# Side-chain changes in a minibinder against an acyl-homoserine-lactone synthase

A tryptophan in a loop of the target, an acyl-homoserine-lactone synthase from Hyphomicrobiales, marked one edge of a site that combined a hydrophobic pocket with an arginine-rich helix. All structures and effects described here were computed, and none came from a binding measurement.

Target sequence: MHITVVSPDHYAQQQALLKQMHRLRAKVFGSRMGWDVTVRDGEERDRYDALDPSYVLAVTDTGRVAGCARLLPATGPTMLAEMFPQLFAGGALTAHSAMIESSRFCVDTTLEAGRGGGQLHLATLTMFAGIVEWCMANGYNEIVTGTDLRIERIFKRVGWPMTRLGAPTPIGDTQAVAGSLPAHQVNFDRLRPIGYRSHIVSIELAATRRVA

Starting 94-residue binder: SFLRDALEYAKALAKRRFKGFFGFDDFDEDFGIMIDEDFASEFDEENAIEEDGITYYFEIDDEFVDVYAKNPDGKYFIYYVFLIADLEEFRRRR

Predicted complex (target, then binder):
Amino acid sequence: MHITVVSPDHYAQQQALLKQMHRLRAKVFGSRMGWDVTVRDGEERDRYDALDPSYVLAVTDTGRVAGCARLLPATGPTMLAEMFPQLFAGGALTAHSAMIESSRFCVDTTLEAGRGGGQLHLATLTMFAGIVEWCMANGYNEIVTGTDLRIERIFKRVGWPMTRLGAPTPIGDTQAVAGSLPAHQVNFDRLRPIGYRSHIVSIELAATRRVA
Amino acid sequence: SFLRDALEYAKALAKRRFKGFFGFDDFDEDFGIMIDEDFASEFDEENAIEEDGITYYFEIDDEFVDVYAKNPDGKYFIYYVFLIADLEEFRRRR
Repeated sequence: MHITVVSPDHYAQQQALLKQMHRLRAKVFGSRMGWDVTVRDGEERDRYDALDPSYVLAVTDTGRVAGCARLLPATGPTMLAEMFPQLFAGGALTAHSAMIESSRFCVDTTLEAGRGGGQLHLATLTMFAGIVEWCMANGYNEIVTGTDLRIERIFKRVGWPMTRLGAPTPIGDTQAVAGSLPAHQVNFDRLRPIGYRSHIVSIELAATRRVA
Repeated sequence: SFLRDALEYAKALAKRRFKGFFGFDDFDEDFGIMIDEDFASEFDEENAIEEDGITYYFEIDDEFVDVYAKNPDGKYFIYYVFLIADLEEFRRRR
């Protein structure tokens, strides 16, 4: 299993991975009530997919998408800030240029069995590490996302310290909470499962290659 | 008892169909989010409740009640998490 990224300038070349991602999203999110979810031909999309997001994908050794997350700069339009302002203590997200929104996080735990050497499934830990690595490589240090009390417990258990951006608030039948997660080297080192692989090229590695 | 009331409250909440913001394809409608056996290794067996082939485990602090489940197939889950204040309100009304 490895992390790969589909950036807007590569959407055309990576359509096979994107189709798999949108099918995974339809499988996981397609039955949710009270959400703006559109499923067509087995693929789930919403209007934020048209804003040129970056997608972090966990891909198996057989080329199947086992996990995804959508990443949008928090200073622009985001699902969290526009659809869920009630989750923020001041009724709005206070964004900065190093803040990224993560949305549509999902994993398929059936594609690869076993544990990532920790408390969670390999696909989940790989995705967490991949998002942090992407953030560091792209000048982001803070991830904002919608969560609930169960996911907050997962973050606590894996040692990824979340800061709440507002009080738990009912959405549907869950207590939802907006959270901020750090995206630093220490977080990456703690989250990274044994055997972690990625196609993300660090700023340091890219600079070294250009010089050599 | 407190733990029996916590379990009853968790079951009332878990009858909901909303899966939250994060998607796991192994989300079980009866038991919630599947977790690794290593996550489960430190559960409090002394205060566990067994019911209908299911074992429920509890982690309680000054703010939250965490309820975990081991289903009949031996798989472990985060069943539900809720505020102690909400459980206290539920207990007053019952």

In the starting model, a binder loop carrying F18, F21, F22 and F24 lay against that tryptophan, W35, and the pocket, while binder G23 and D25 made backbone hydrogen bonds with the target's strand at F105 and V107. The binder's sheet and helix 2 faced the target helix spanning L149 to R157. Each step was made on the best design so far and compared with it.

## The sheet and the phenylalanine-rich loop

Step 1, F64N, was expected to enhance affinity and was carried forward. On binder strand 3, phenylalanine had packed against target L149, R153 and R164, whereas asparagine only grazed the first two. Binder Y68 gained a hydrogen bond to target R157. A small polar residue may have suited this charged surface better than a ring.

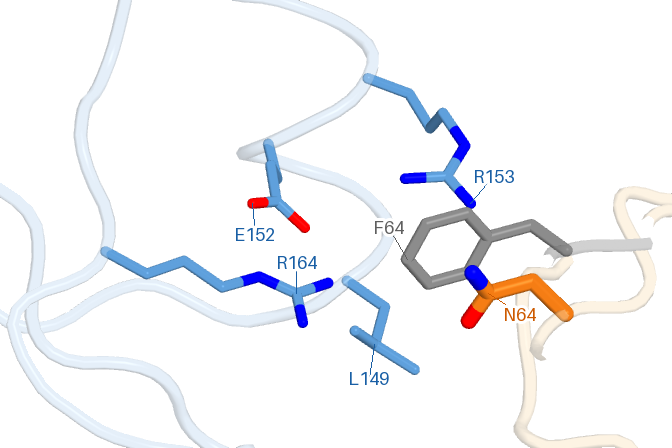
F64N near target L149, E152, R153 and R164, with the old side chain gray, the new one orange and target residues blue. Throughout, dashed lines are the polar contacts of just the one model drawn; the text counts only contacts that most of the models share.

In step 2, F18R left predicted binding essentially unchanged and was not kept. The loop phenylalanine had rested on target R32; arginine instead formed a salt bridge with target D173 and a backbone hydrogen bond to target R150. The polar contacts apparently made up for the lost packing.

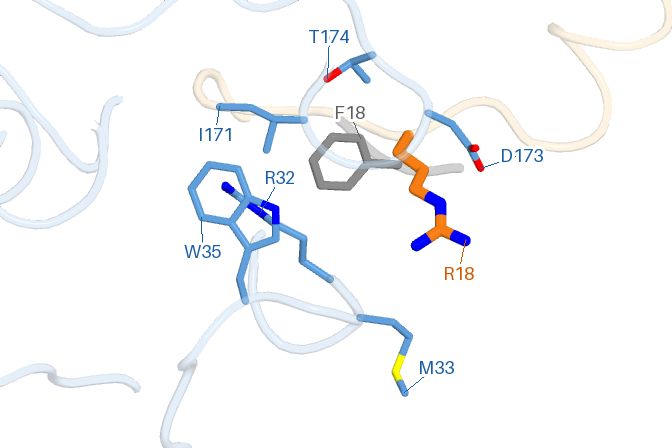
F18R with target R32, W35, I171, D173 and T174.

Step 3 combined F22V and F24A, giving a poorer predicted binder that was discarded. Valine still met target F105 and I151 but no longer reached F155. Alanine lost target T124 and I151 and scarcely reached V107. The smaller side chains probably underfilled the pocket, although their separate costs could not be resolved.

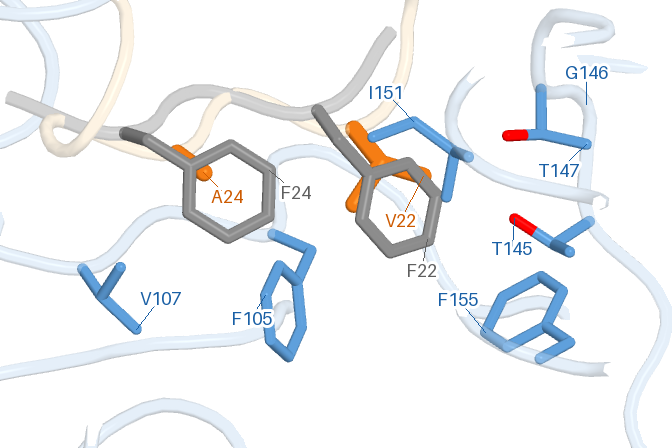
F22V and F24A among target F105, V107, I151 and F155.

Predicted binding was reduced by L83R in step 4, so leucine stayed. On binder strand 4 it had packed against target L149 and Q175, which arginine only brushed. The loop also rearranged, with binder F18 gaining pocket contacts as F21 lost some. A compact nonpolar side chain seemed better suited beside L149.

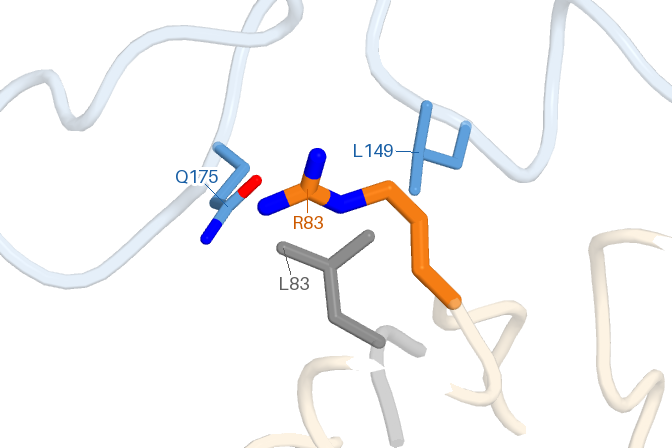
L83R beside target L149 and Q175.

Step 5 paired R16H with F21E; predicted binding was about the same, and neither was retained. Histidine lost the salt bridge that binder R16 had made with target D173. Glutamate gave up the extensive packing of F21, including target W35, F84 and L87, but formed a salt bridge with target R104. That charge pair may have offset the losses.

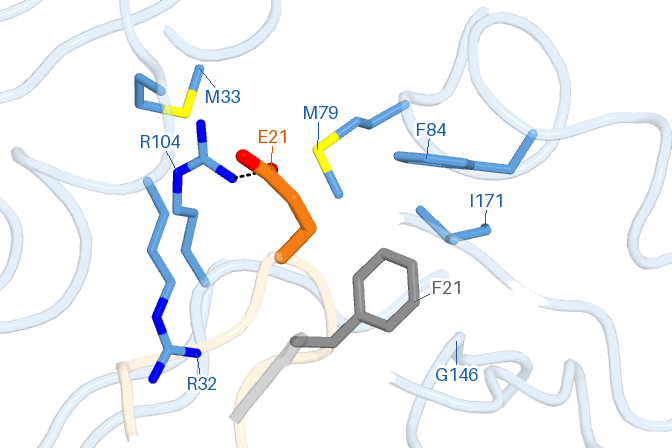
F21E with target M79, F84, R104 and G146.

K19P and L83S, in step 6, were together expected to reduce affinity and were dropped. Loop residue K19 had only skimmed target R32, and proline packed on target W35, which binder F21 ceased to contact. Serine held no steady contact where leucine had met target L149 and Q175. Losing that packing was a plausible cause, as in step 4, though a proline effect was not excluded.

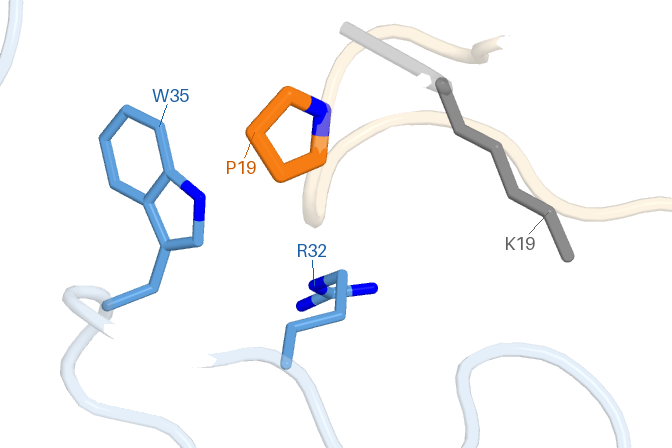
K19P near target R32 and W35, with the old binder laid onto the new pose.

## Helix 2 and the region around the end of helix 1

Step 7 combined K19P with F39W and gave a far better predicted binder, which became the best design so far. Proline now packed on target R32, and its backbone hydrogen-bonded to target R150. In binder helix 2, phenylalanine had packed only on target R157, while tryptophan spanned R153, I154 and R157. A broad indole can cover both a hydrophobic side chain and neighbouring arginines, but this step alone could not assign the gain.

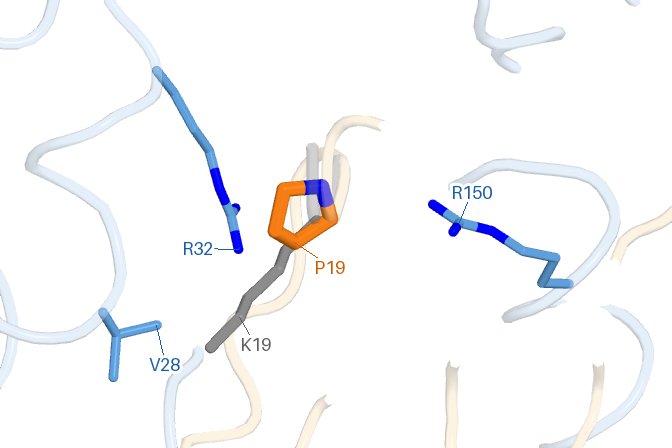
K19P with target V28, R32 and R150.

Predicted binding improved again with D38E and Y80S in step 8, and both were kept. Position 38, in helix 2, lost its backbone hydrogen bond to target R157. Position 80, on strand 4, lost its hydrogen bond to the backbone of target D173, and serine made only glancing contact with target R150. The pose shifted, and binder R16 and R17 gained hydrogen bonds involving target R150 and V28, respectively. The mutated residues' own contacts did not explain the gain.

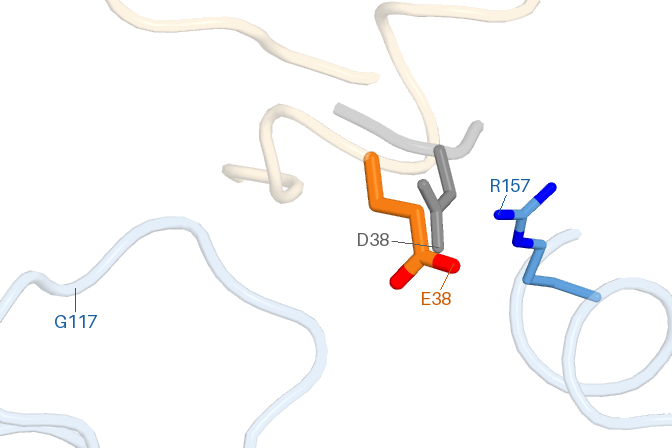
D38E near target G117 and R157.

The reversion P19K in step 9 yielded a better predicted binder and was adopted. Proline had by then moved onto target W35, whereas lysine packed on target R32. The pose shifted again, bringing binder L13 against target D173 and giving binder R16 a backbone-to-backbone hydrogen bond with it. Lysine may have allowed the loop more freedom to settle. Since proline was dispensable here, W39 was the likelier source of the gain in step 7.

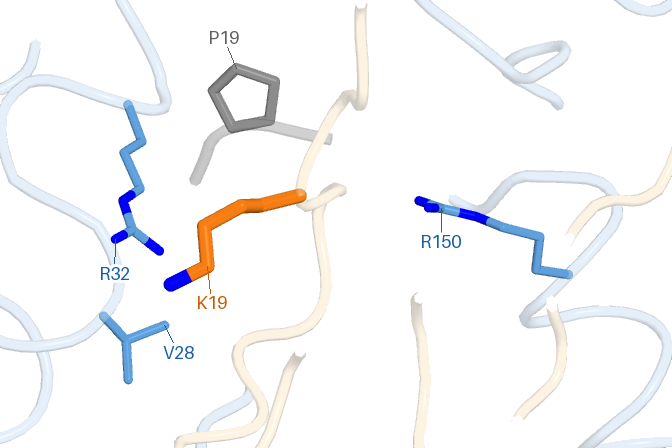
P19K with target V28, R32 and R150, with the old binder laid onto the new pose.

Step 10, A14N, was expected to reduce affinity and was not retained. This helix 1 position had little contact either way, grazing target D173 as alanine and target R150 as asparagine. Binder L13 and R16 lost the contacts gained in step 9, although R16 formed a salt bridge with target D173. Asparagine, which favors helices less than alanine, may have unsettled this segment.

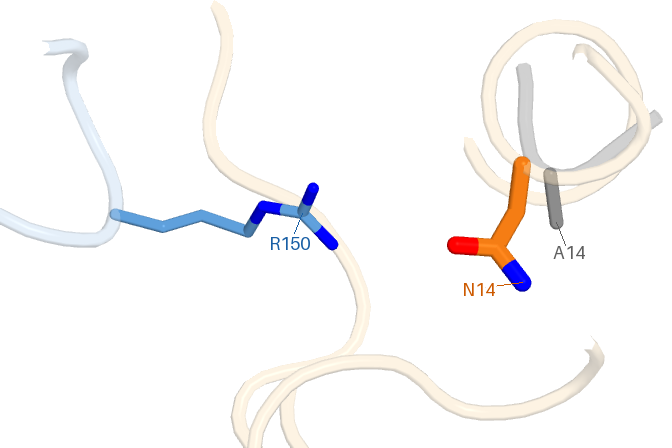
A14N near target R150.

## The acidic residues and strand 4

With D36V in step 11, predicted binding was sharply reduced, and aspartate was kept. This loop residue had packed on target R115 and Q119 and hydrogen-bonded to the backbone of Q119 and L120. Valine packed on Q119 and L120, but its side chain could not accept hydrogen bonds. The target loop therefore appeared to need a polar anchor more than added hydrophobic contact.

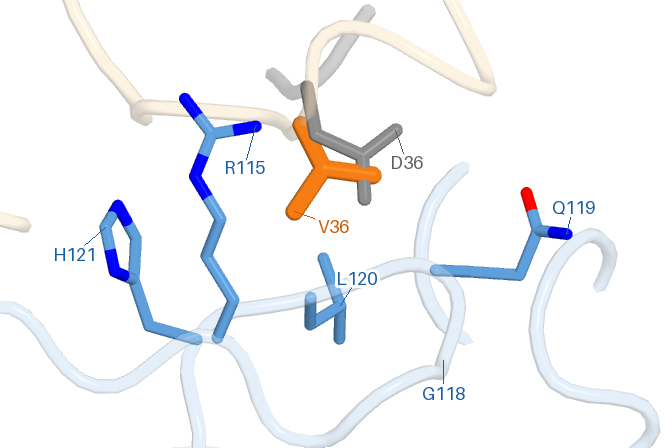
D36V beside target R115, G118, Q119 and L120.

D25E, in step 12, made no appreciable difference to predicted binding and was not adopted. Both loop residues kept the backbone pairing with target V107 and sat near the like charge of target D108. The longer glutamate exchanged hydrogen bonds with target T109 for a salt bridge with target K27, apparently an even trade.

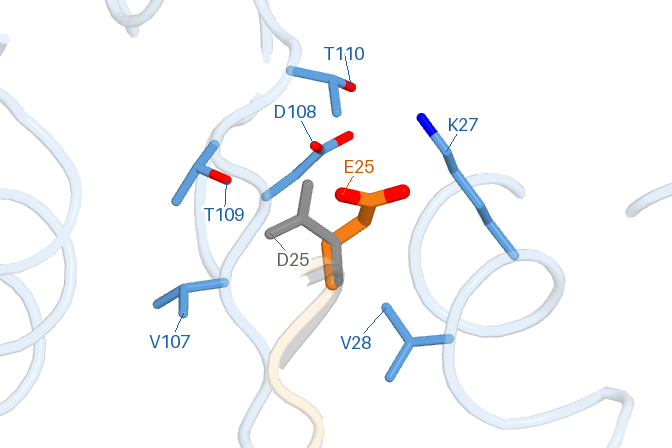
D25E with target K27, V107, D108 and T109.

Step 13 introduced E29R and E42D, producing a much poorer predicted binder, and both were discarded. Loop position 29 had no stable target contact before or after. In helix 2, E42 had formed a salt bridge with target R157, which the shorter aspartate hardly reached. That loss may have mattered, but so may the charge reversal at position 29, near an already basic target surface. Binder L13, R16 and R17 also lost contacts with target D173.

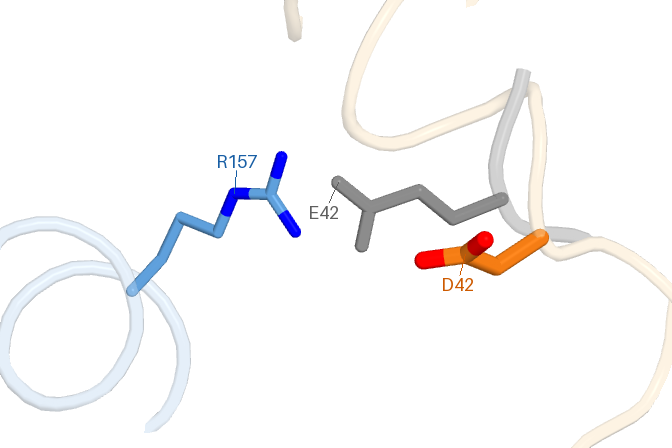
E42D beside target R157.

The loop mutations D26Q and I35Q in step 14 were expected to reduce affinity greatly and were not kept. Glutamine at position 26 lost most of the aspartate's packing on target T109, while binder position 35 had no lasting target contact in either form. The pose shifted, and the contacts around target D173 rearranged. These local changes hardly explained so large an effect; the binder's own loop structure may have been disturbed.

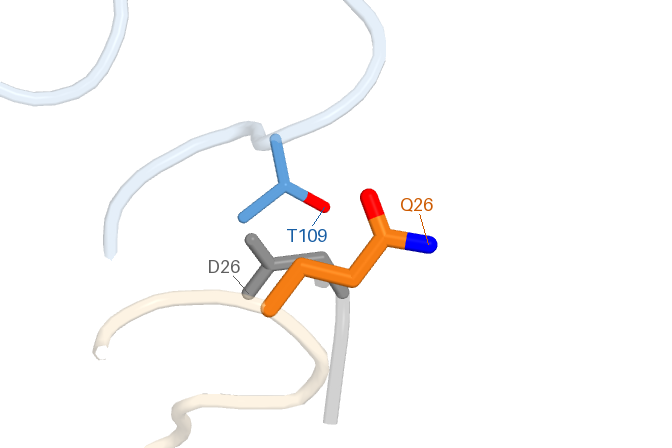
D26Q beside target T109.

In step 15, V81H gave a far poorer predicted binder and was set aside. On strand 4, valine had nestled against target L149, R150 and R153, whereas histidine packed only on L149. Binder L13 and R16 again lost their step 9 contacts with target D173. The larger, more polar ring probably fitted badly between the sheet and the target helix.

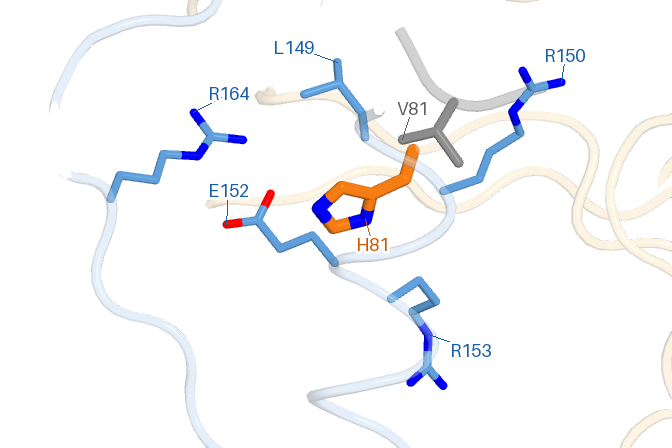
V81H among target L149, R150, E152 and R153.

## The interface as a whole

The best design overall came from step 9 and differed from the start by D38E, F39W, F64N and Y80S. It was a far better predicted binder than the starting design, and its interface was modelled with confidence.

Final binder sequence: SFLRDALEYAKALAKRRFKGFFGFDDFDEDFGIMIDEEWASEFDEENAIEEDGITYYFEIDDENVDVYAKNPDGKYFIYSVFLIADLEEFRRRR

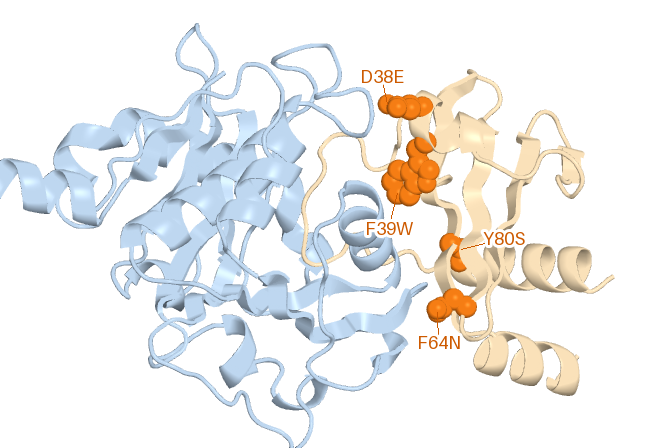
The final complex, with the target pale blue, the binder pale orange and side chains that differ from the start shown as orange spheres.

The predictions favored large hydrophobic side chains at binder positions 22 and 24, filling the pocket around target F105, V107, I151 and F155, with G23 and D25 pairing their backbones with the target strand. Against the arginine-rich helix, they favored tryptophan at position 39, compact valine at 81 and asparagine over phenylalanine at 64. Binder D36 supplied hydrogen bonds to the backbone of target Q119 and L120, and E42 probably helped by being long enough to reach target R157.

Binder positions 18, 21 and 25 tolerated charged replacements that found an oppositely charged partner, without predicted gain, although position 21 was changed only together with 16. The predictions argued against shrinking both pocket phenylalanines, placing valine at 36 or histidine at 81, and making position 83 polar or charged. They also favored keeping A14 and the lysine at 19, and suggested caution with the loop between positions 26 and 35, where paired mutations were costly despite little direct contact with the target.